A binder for this bacterial lipocalin-like domain-containing protein faced a mixed chemical problem. The site, formed by strands and adjoining loops, placed acidic, basic and neutral polar side chains among small nonpolar patches, so any surface covering it had to accommodate both charge and hydrophobicity. Nothing was tested at the bench: all structures and effects on binding were computed.

Target sequence: MNKSEKAVLGAWRITDMEVWDADYFDSEVPAHITLRDDLTGAFQFGLVQGDIDARVGGVGGVALVEFSWSGFDENDPMSGRGWLEVTGDQAQGRIFIHLGDDSAFTAVRAG

The starting binder was a nanobody, numbered here sequentially along its chain: QVQLQESGGGLVQAGGSLRLSCAASGNTFSNYGDGWYRQAPGKEREFVAAILDLGFIFYADSVKGRFTISRDNAKNTVYLQMNSLKPEDTAVYYCASGRRRYWGQGTQVTVSS

Here is the predicted structure of the unmutated complex.
Amino acid sequence: MNKSEKAVLGAWRITDMEVWDADYFDSEVPAHITLRDDLTGAFQFGLVQGDIDARVGGVGGVALVEFSWSGFDENDPMSGRGWLEVTGDQAQGRIFIHLGDDSAFTAVRAG
Amino acid sequence: QVQLQESGGGLVQAGGSLRLSCAASGNTFSNYGDGWYRQAPGKEREFVAAILDLGFIFYADSVKGRFTISRDNAKNTVYLQMNSLKPEDTAVYYCASGRRRYWGQGTQVTVSS
Repeated sequence: MNKSEKAVLGAWRITDMEVWDADYFDSEVPAHITLRDDLTGAFQFGLVQGDIDARVGGVGGVALVEFSWSGFDENDPMSGRGWLEVTGDQAQGRIFIHLGDDSAFTAVRAG
Repeated sequence: QVQLQESGGGLVQAGGSLRLSCAASGNTFSNYGDGWYRQAPGKEREFVAAILDLGFIFYADSVKGRFTISRDNAKNTVYLQMNSLKPEDTAVYYCASGRRRYWGQGTQVTVSS
């Protein structure tokens, strides 16, 4: 596993989103993204949750995660894509819902 | 299909402890991890604690330092250890799995002052 891949693993706490405020994105569970060493993962914000299939690249101390996801908004099946740029313990990115909303987000390493 | 059964609730004096259990049957617990929620009379359900499939744990601010979530994968059981209980912790406690698609029936916790 290369340095960029190791840098993105674990849990990330979403701290802000462009489209939704914390009353929504933390409504069910603290909003988060997780990435495993096989580059699968999961996220949840508010009622939206998905399973992640990721690829990692990056240069110059910045790791870039690009991913697709499938999951649900509450009980409605959904899918989409997104990306996450990691620098140290900070991250920012964007999540896209297929044929739906998209939002930027910021995150910090949760542990 | 997953079925969840909570147990361990009851009446306890303030400052006391209870340990809740959530046993799963059918399929395994979900890929998103497991969680505990509670609902007091006249209030909306609120988040208490969650344990993710990577073992990372989140707590509501109101229970940090007093409650501990854990999971025993061999028994398909999630636990909530509740210490230093307060009257404000009185609620029906629910476990949830599968991105909240599966819920138990709840177990009553009553903390007397």

Its CDR1 loop met target Ala42, Gln49 and Asp51, while CDR2 stretched from target Gly10 to Pro30 and Arg36. CDR3 and the framework both reached target Glu28. Each candidate was made from, and compared with, the best design so far, called the parent sequence.

## Candidate 1: position 100

The first mutation changed CDR3 arginine 100 to asparagine. The arginine had formed a salt bridge with target Glu28. The predicted effect on binding was positive, and the mutation was kept. Asn100 hydrogen-bonded to the same glutamate, suggesting that a shorter, neutral donor could satisfy this acid.

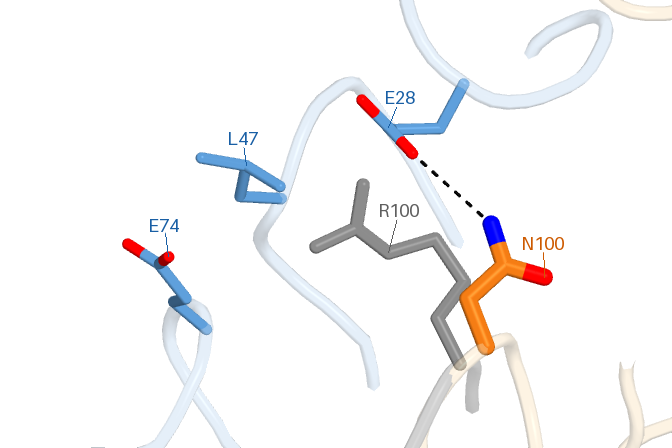
Arginine 100 (gray) to asparagine (orange), with target Glu28, Leu47 and Glu74 (blue). Dashes in these pictures mark polar contacts in a single prediction; some don't hold up in repeat predictions, and the text doesn't count them.

## Candidate 2: position 56

In CDR2, phenylalanine 56 to valine removed a ring that had rested against target Ala11, Ala110 and Gly111. The modelled grip tightened, and valine was carried forward. It touched only Ala11, and binder Leu54 lost contact with target Arg36. These losses did not explain the gain, although the ring may have been awkwardly large.

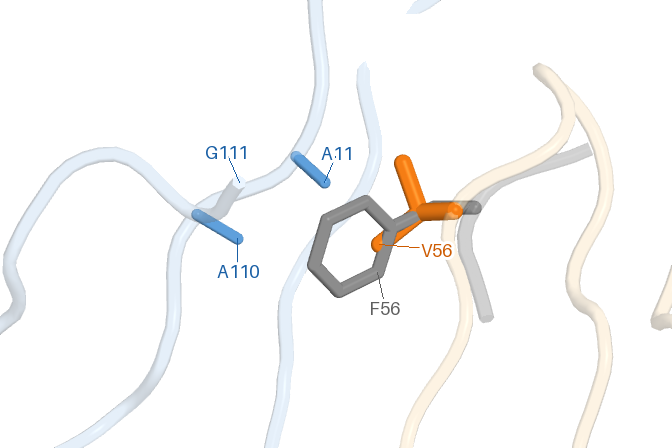
Phenylalanine 56 to valine, with target Ala11, Ala110 and Gly111.

## Candidate 3: positions 50 and 53

This candidate combined alanine 50 to phenylalanine with aspartate 53 to glutamine, both in CDR2. The alanine had grazed target Val29; the aspartate had made a hydrogen bond to target Thr34 and a salt bridge to Arg36. The variant was expected to bind far more weakly and was discarded. Phe50 lay against Val29, but Gln53 made neither polar interaction and merely brushed Arg36. Either mutation could have been responsible.

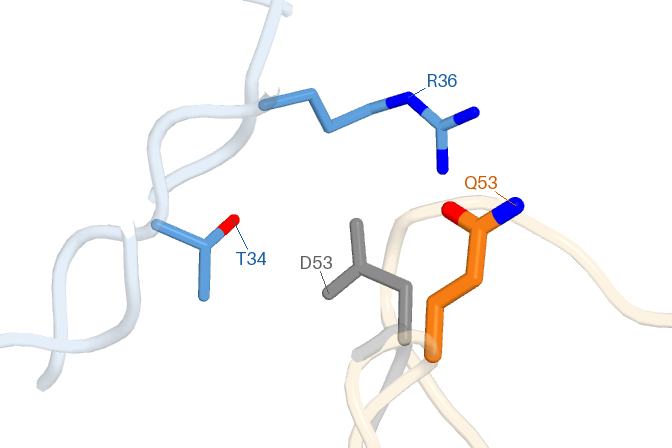
Aspartate 53 to glutamine, with target Thr34 and Arg36.

## Candidate 4: position 54

Leucine 54 to proline altered a CDR2 residue touching target Gly10. According to the model, this likely diminished binding, so leucine stayed. Pro54 touched target Thr34 instead, and its ring may have constrained the loop unfavorably.

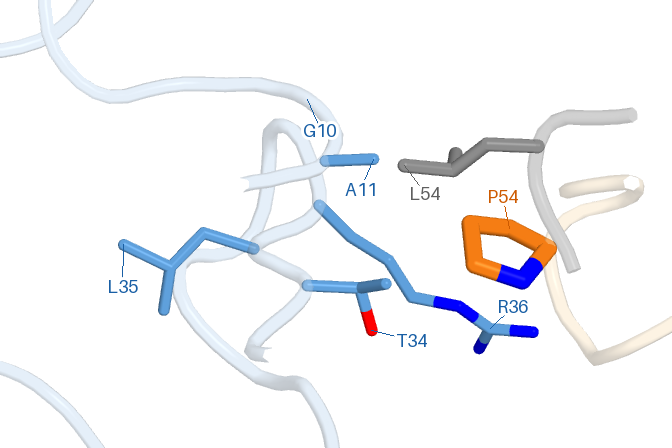
Leucine 54 to proline, with target Gly10, Ala11, Thr34 and Arg36.

## Candidate 5: position 53

Aspartate 53 to tryptophan replaced the binder's link to target Thr34 and Arg36. The computed effect was strongly negative, and the parent sequence stood. The complex could not be modelled reliably; a bulky indole was presumably a poor substitute for a compact hydrogen-bond acceptor.

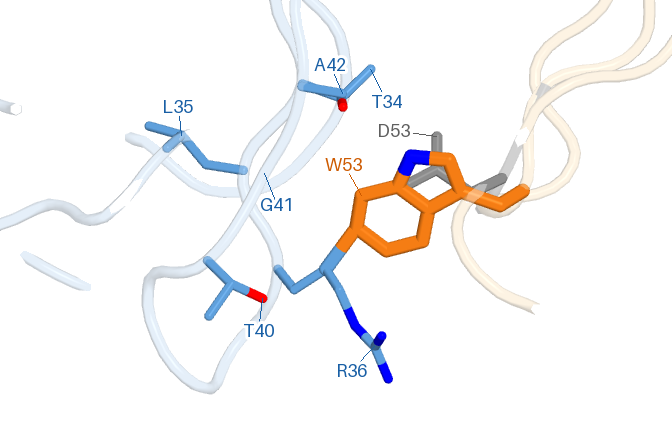
Aspartate 53 to tryptophan, with target Thr34, Arg36 and neighbors.

## Candidate 6: position 58

Next came phenylalanine 58 to isoleucine, at a CDR2 position contacting target Arg13, Pro30 and His32. The predicted grip loosened greatly, and the mutation was dropped. No dependable binding geometry emerged. Isoleucine is hydrophobic, but its branch next to the backbone may have fitted badly.

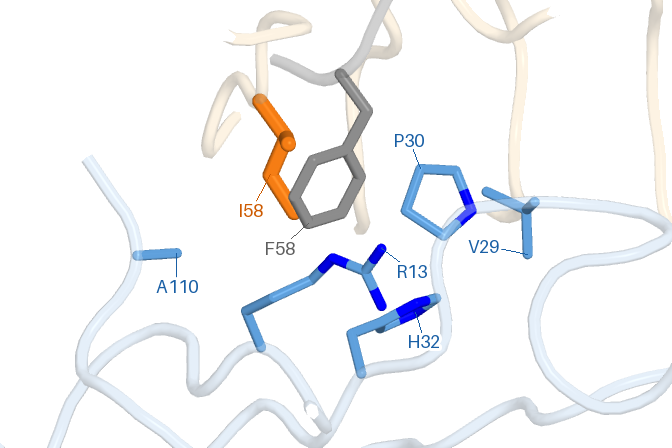
Phenylalanine 58 to isoleucine, with target Arg13, Pro30, His32 and neighbors.

## Candidate 7: position 58

Phenylalanine 58 to glycine removed the side chain covering those same target residues. This variant was expected to bind much more weakly than the parent sequence, which was retained. Its placement was also uncertain, plausibly because glycine offered no nonpolar cover for target Pro30.

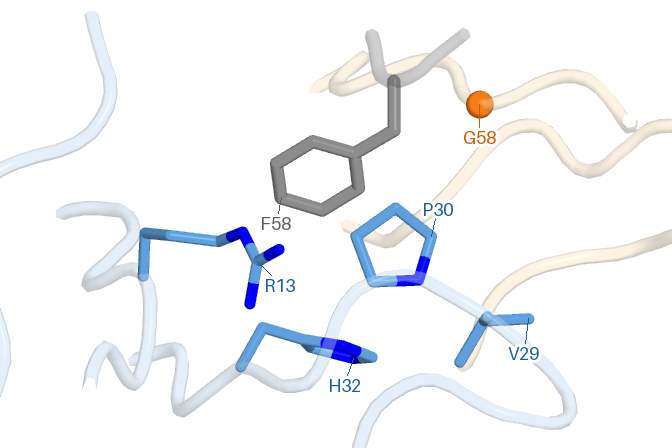
Phenylalanine 58 to glycine, with target Arg13, Val29, Pro30 and His32.

## Candidate 8: positions 53 and 56

Aspartate 53 to glutamate was paired with valine 56 to tyrosine. The aspartate had engaged target Thr34 and Arg36, and the valine target Ala11. The model indicated that the pair likely diminished binding, and neither was kept. Glu53 preserved the salt bridge but lost the Thr34 hydrogen bond. Tyr56 touched target Gly10 and Ala11, while binder Leu54 lost Gly10. The longer acid or the returning ring could have been at fault.

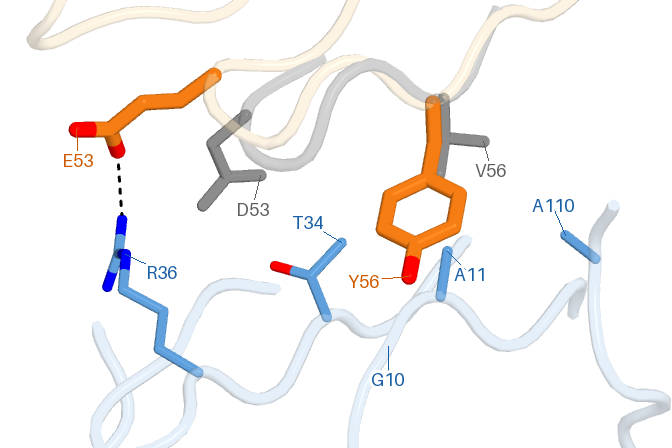
Aspartate 53 to glutamate and valine 56 to tyrosine, with target Ala11, Thr34, Arg36 and neighbors.

## Candidate 9: positions 56 and 99

Valine 56 to leucine accompanied arginine 99 to phenylalanine in CDR3. The valine had touched target Ala11; the arginine had hydrogen-bonded to target Gln49 and formed a salt bridge with Asp51. The predicted effect was positive, and both mutations entered the parent sequence. Leu56 added target Ala110, and Phe99 settled against target Val29, His32 and Gln44. The backbone of binder Gly98 now bonded to Gln49. Added nonpolar contact may have outweighed the lost salt bridge, but neither mutation could be credited alone.

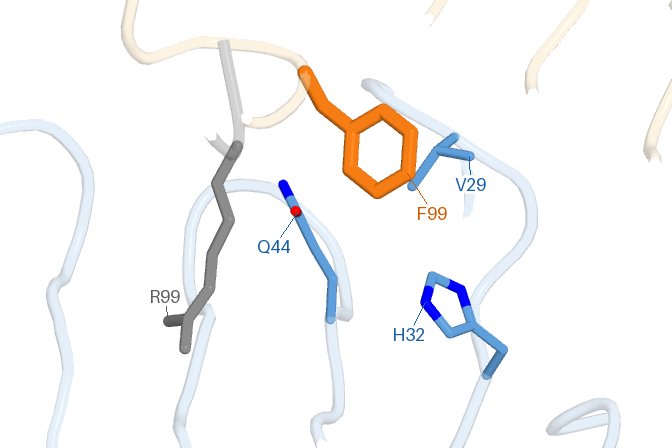
Arginine 99 to phenylalanine, with the old binder superimposed on the new pose beside target Val29, His32 and Gln44.

## Candidate 10: position 58

Phenylalanine 58 to isoleucine recurred in the new parent sequence, where the ring still touched target Arg13, Pro30 and His32. The modelled grip loosened sharply, so phenylalanine remained. Ile58 reached only Pro30, and binder Asn100 lost a hydrogen bond to target Gln49. The repetition suggested a poor fit for isoleucine's shape.

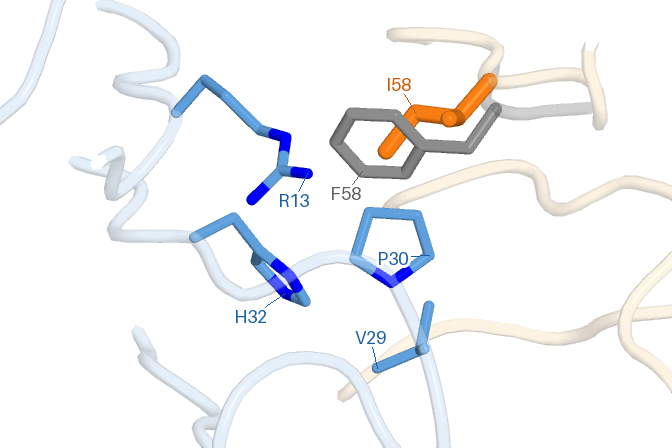
Phenylalanine 58 to isoleucine, with target Arg13, Val29, Pro30 and His32.

## Candidate 11: position 57

Isoleucine 57 to alanine shortened a CDR2 residue without persistent target contacts. The variant was expected to bind more tightly and became the parent sequence. Ala57 likewise stayed clear of the target, but the backbone of binder Asn31 gained a hydrogen bond to target Arg36, and Leu56 lost target Ala11. Any benefit was probably indirect.

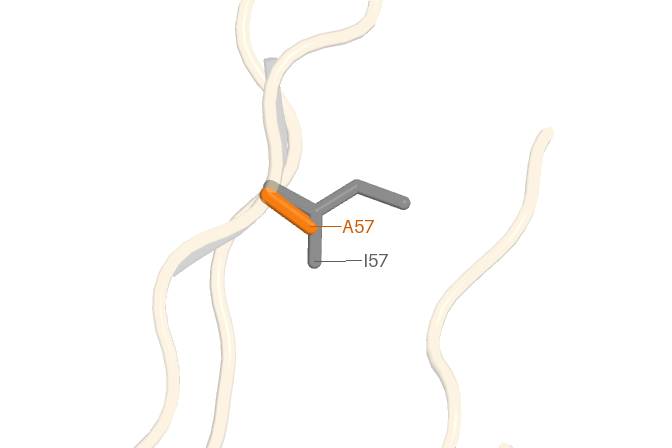
Isoleucine 57 to alanine, with no target residue near enough to draw.

## Candidate 12: position 99

Phenylalanine 99 to histidine changed the ring lying against target Val29, His32 and Gln44. In the model, this likely diminished binding severely, and it was rejected. The binder could not be placed with confidence. The smaller, more polar imidazole probably could not reproduce phenylalanine's hydrophobic contact.

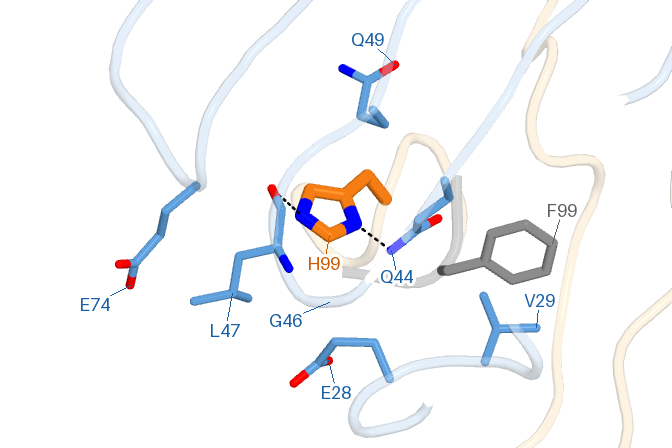
Phenylalanine 99 to histidine, with target Val29, Gln44 and neighbors.

## Candidate 13: positions 54 and 58

Leucine 54 to isoleucine came with phenylalanine 58 to leucine. The former residue had touched target Gly10 and Thr34, the latter target Arg13, Pro30 and His32. The computed effect was positive, and both were adopted. Ile54 added target Ala11, while binder Leu52 and Asp53 gained contact with Thr34, the aspartate through a hydrogen bond. CDR2 may thus have seated better, though the two contributions were inseparable. Leu58 touched only Pro30, as isoleucine had, so contacts alone did not explain their different fates.

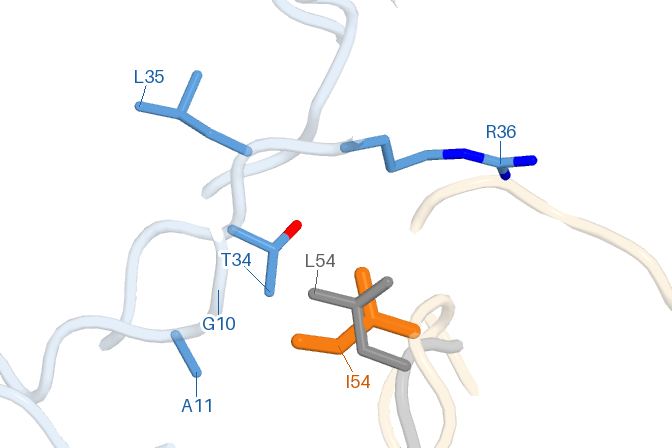
Leucine 54 to isoleucine, with target Gly10, Ala11, Thr34 and neighbors.

## Candidate 14: position 32

In CDR1, tyrosine 32 to glutamine replaced a residue that lay along target Gln49, Gly50 and Asp51 and hydrogen-bonded to the last. The predicted grip neither tightened nor loosened appreciably, and tyrosine stayed. Gln32 kept the Gln49 contact and Asp51 bond and added a bond to the Gly50 backbone, perhaps compensating for the ring.

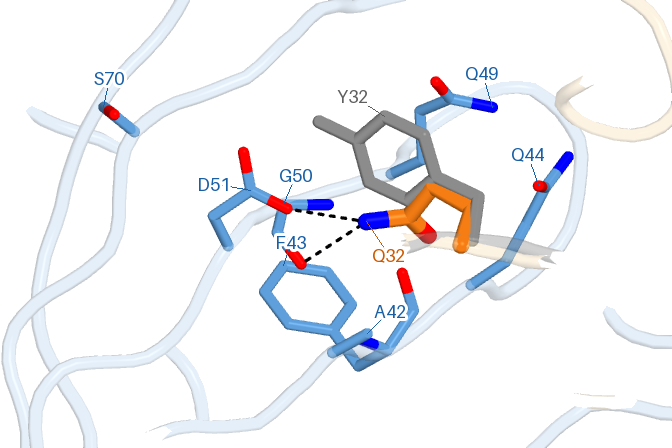
Tyrosine 32 to glutamine, with target Gln49, Gly50, Asp51 and neighbors.

## Candidate 15: position 58

Leucine 58 to tyrosine enlarged the residue touching target Pro30. The variant was expected to bind about as tightly as the parent sequence and was not adopted. Tyr58 reached target Arg13 as well, which apparently added little.

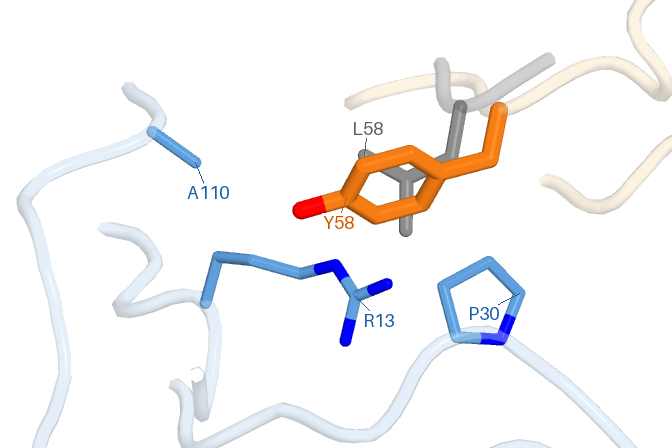
Leucine 58 to tyrosine, with target Arg13, Pro30 and Ala110.

## Candidate 16: positions 32 and 50

Tyrosine 32 to glutamate was combined with alanine 50 to proline. The tyrosine had contacted target Gln49, Gly50 and Asp51, and the alanine had skimmed target Val29. According to the model, the pair likely diminished binding greatly, and it was discarded. The binder shifted: Glu32 touched only target Ala42, Pro50 met Val29 and Pro30, and framework Tyr37 lost target Glu28. Repulsion from Asp51 or backbone strain from proline could have contributed.

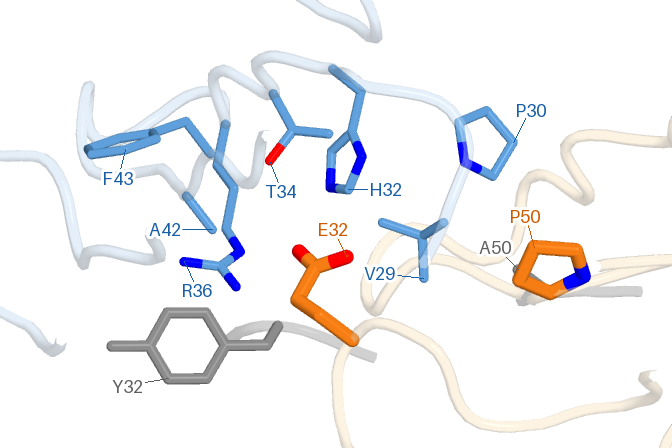
Tyrosine 32 to glutamate and alanine 50 to proline, with target Val29, Pro30, Ala42 and neighbors.

## The resulting design

Candidate 13 was best overall, with a confidently modelled interface and far better predicted binding than the start. It carried the new residues Ile54, Leu56, Ala57, Leu58, Phe99 and Asn100.

Final sequence: QVQLQESGGGLVQAGGSLRLSCAASGNTFSNYGDGWYRQAPGKEREFVAAILDIGLALYADSVKGRFTISRDNAKNTVYLQMNSLKPEDTAVYYCASGFNRYWGQGTQVTVSS

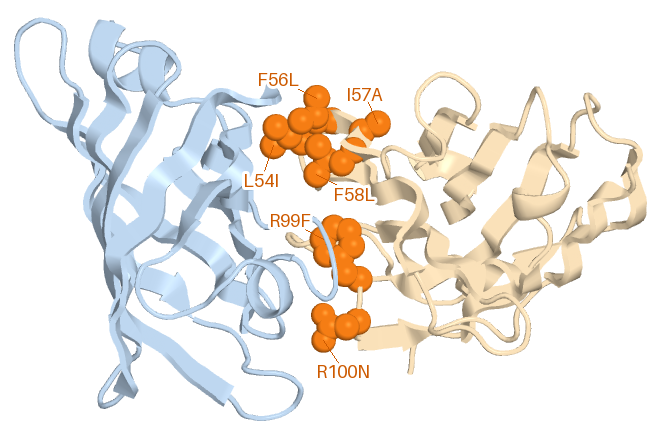
The final complex, with the target pale blue, the binder pale orange and the changed side chains as orange spheres.

The predictions favored a hydrophobic interface edged with hydrogen bonds. Phe99 covered target Val29, His32 and Gln44; aliphatic residues at binder positions 54 and 56 met target Gly10, Ala11, Ala110 and Gly111; and leucine or tyrosine at 58 covered target Pro30, alongside framework Phe47. The preferred polar partners were Asp53 for target Thr34, a neutral donor at 32 for target Asp51, and asparagine at 100 beside target Glu28 and Gln44. Alanine was favored over isoleucine at 57.

The predictions argued against isoleucine or glycine at 58, histidine at 99, proline at 54 and tryptophan at 53. Other replacements of Asp53, larger residues at 50, tyrosine at 56 and glutamate at 32 also warranted caution, although they were seen only in paired mutations.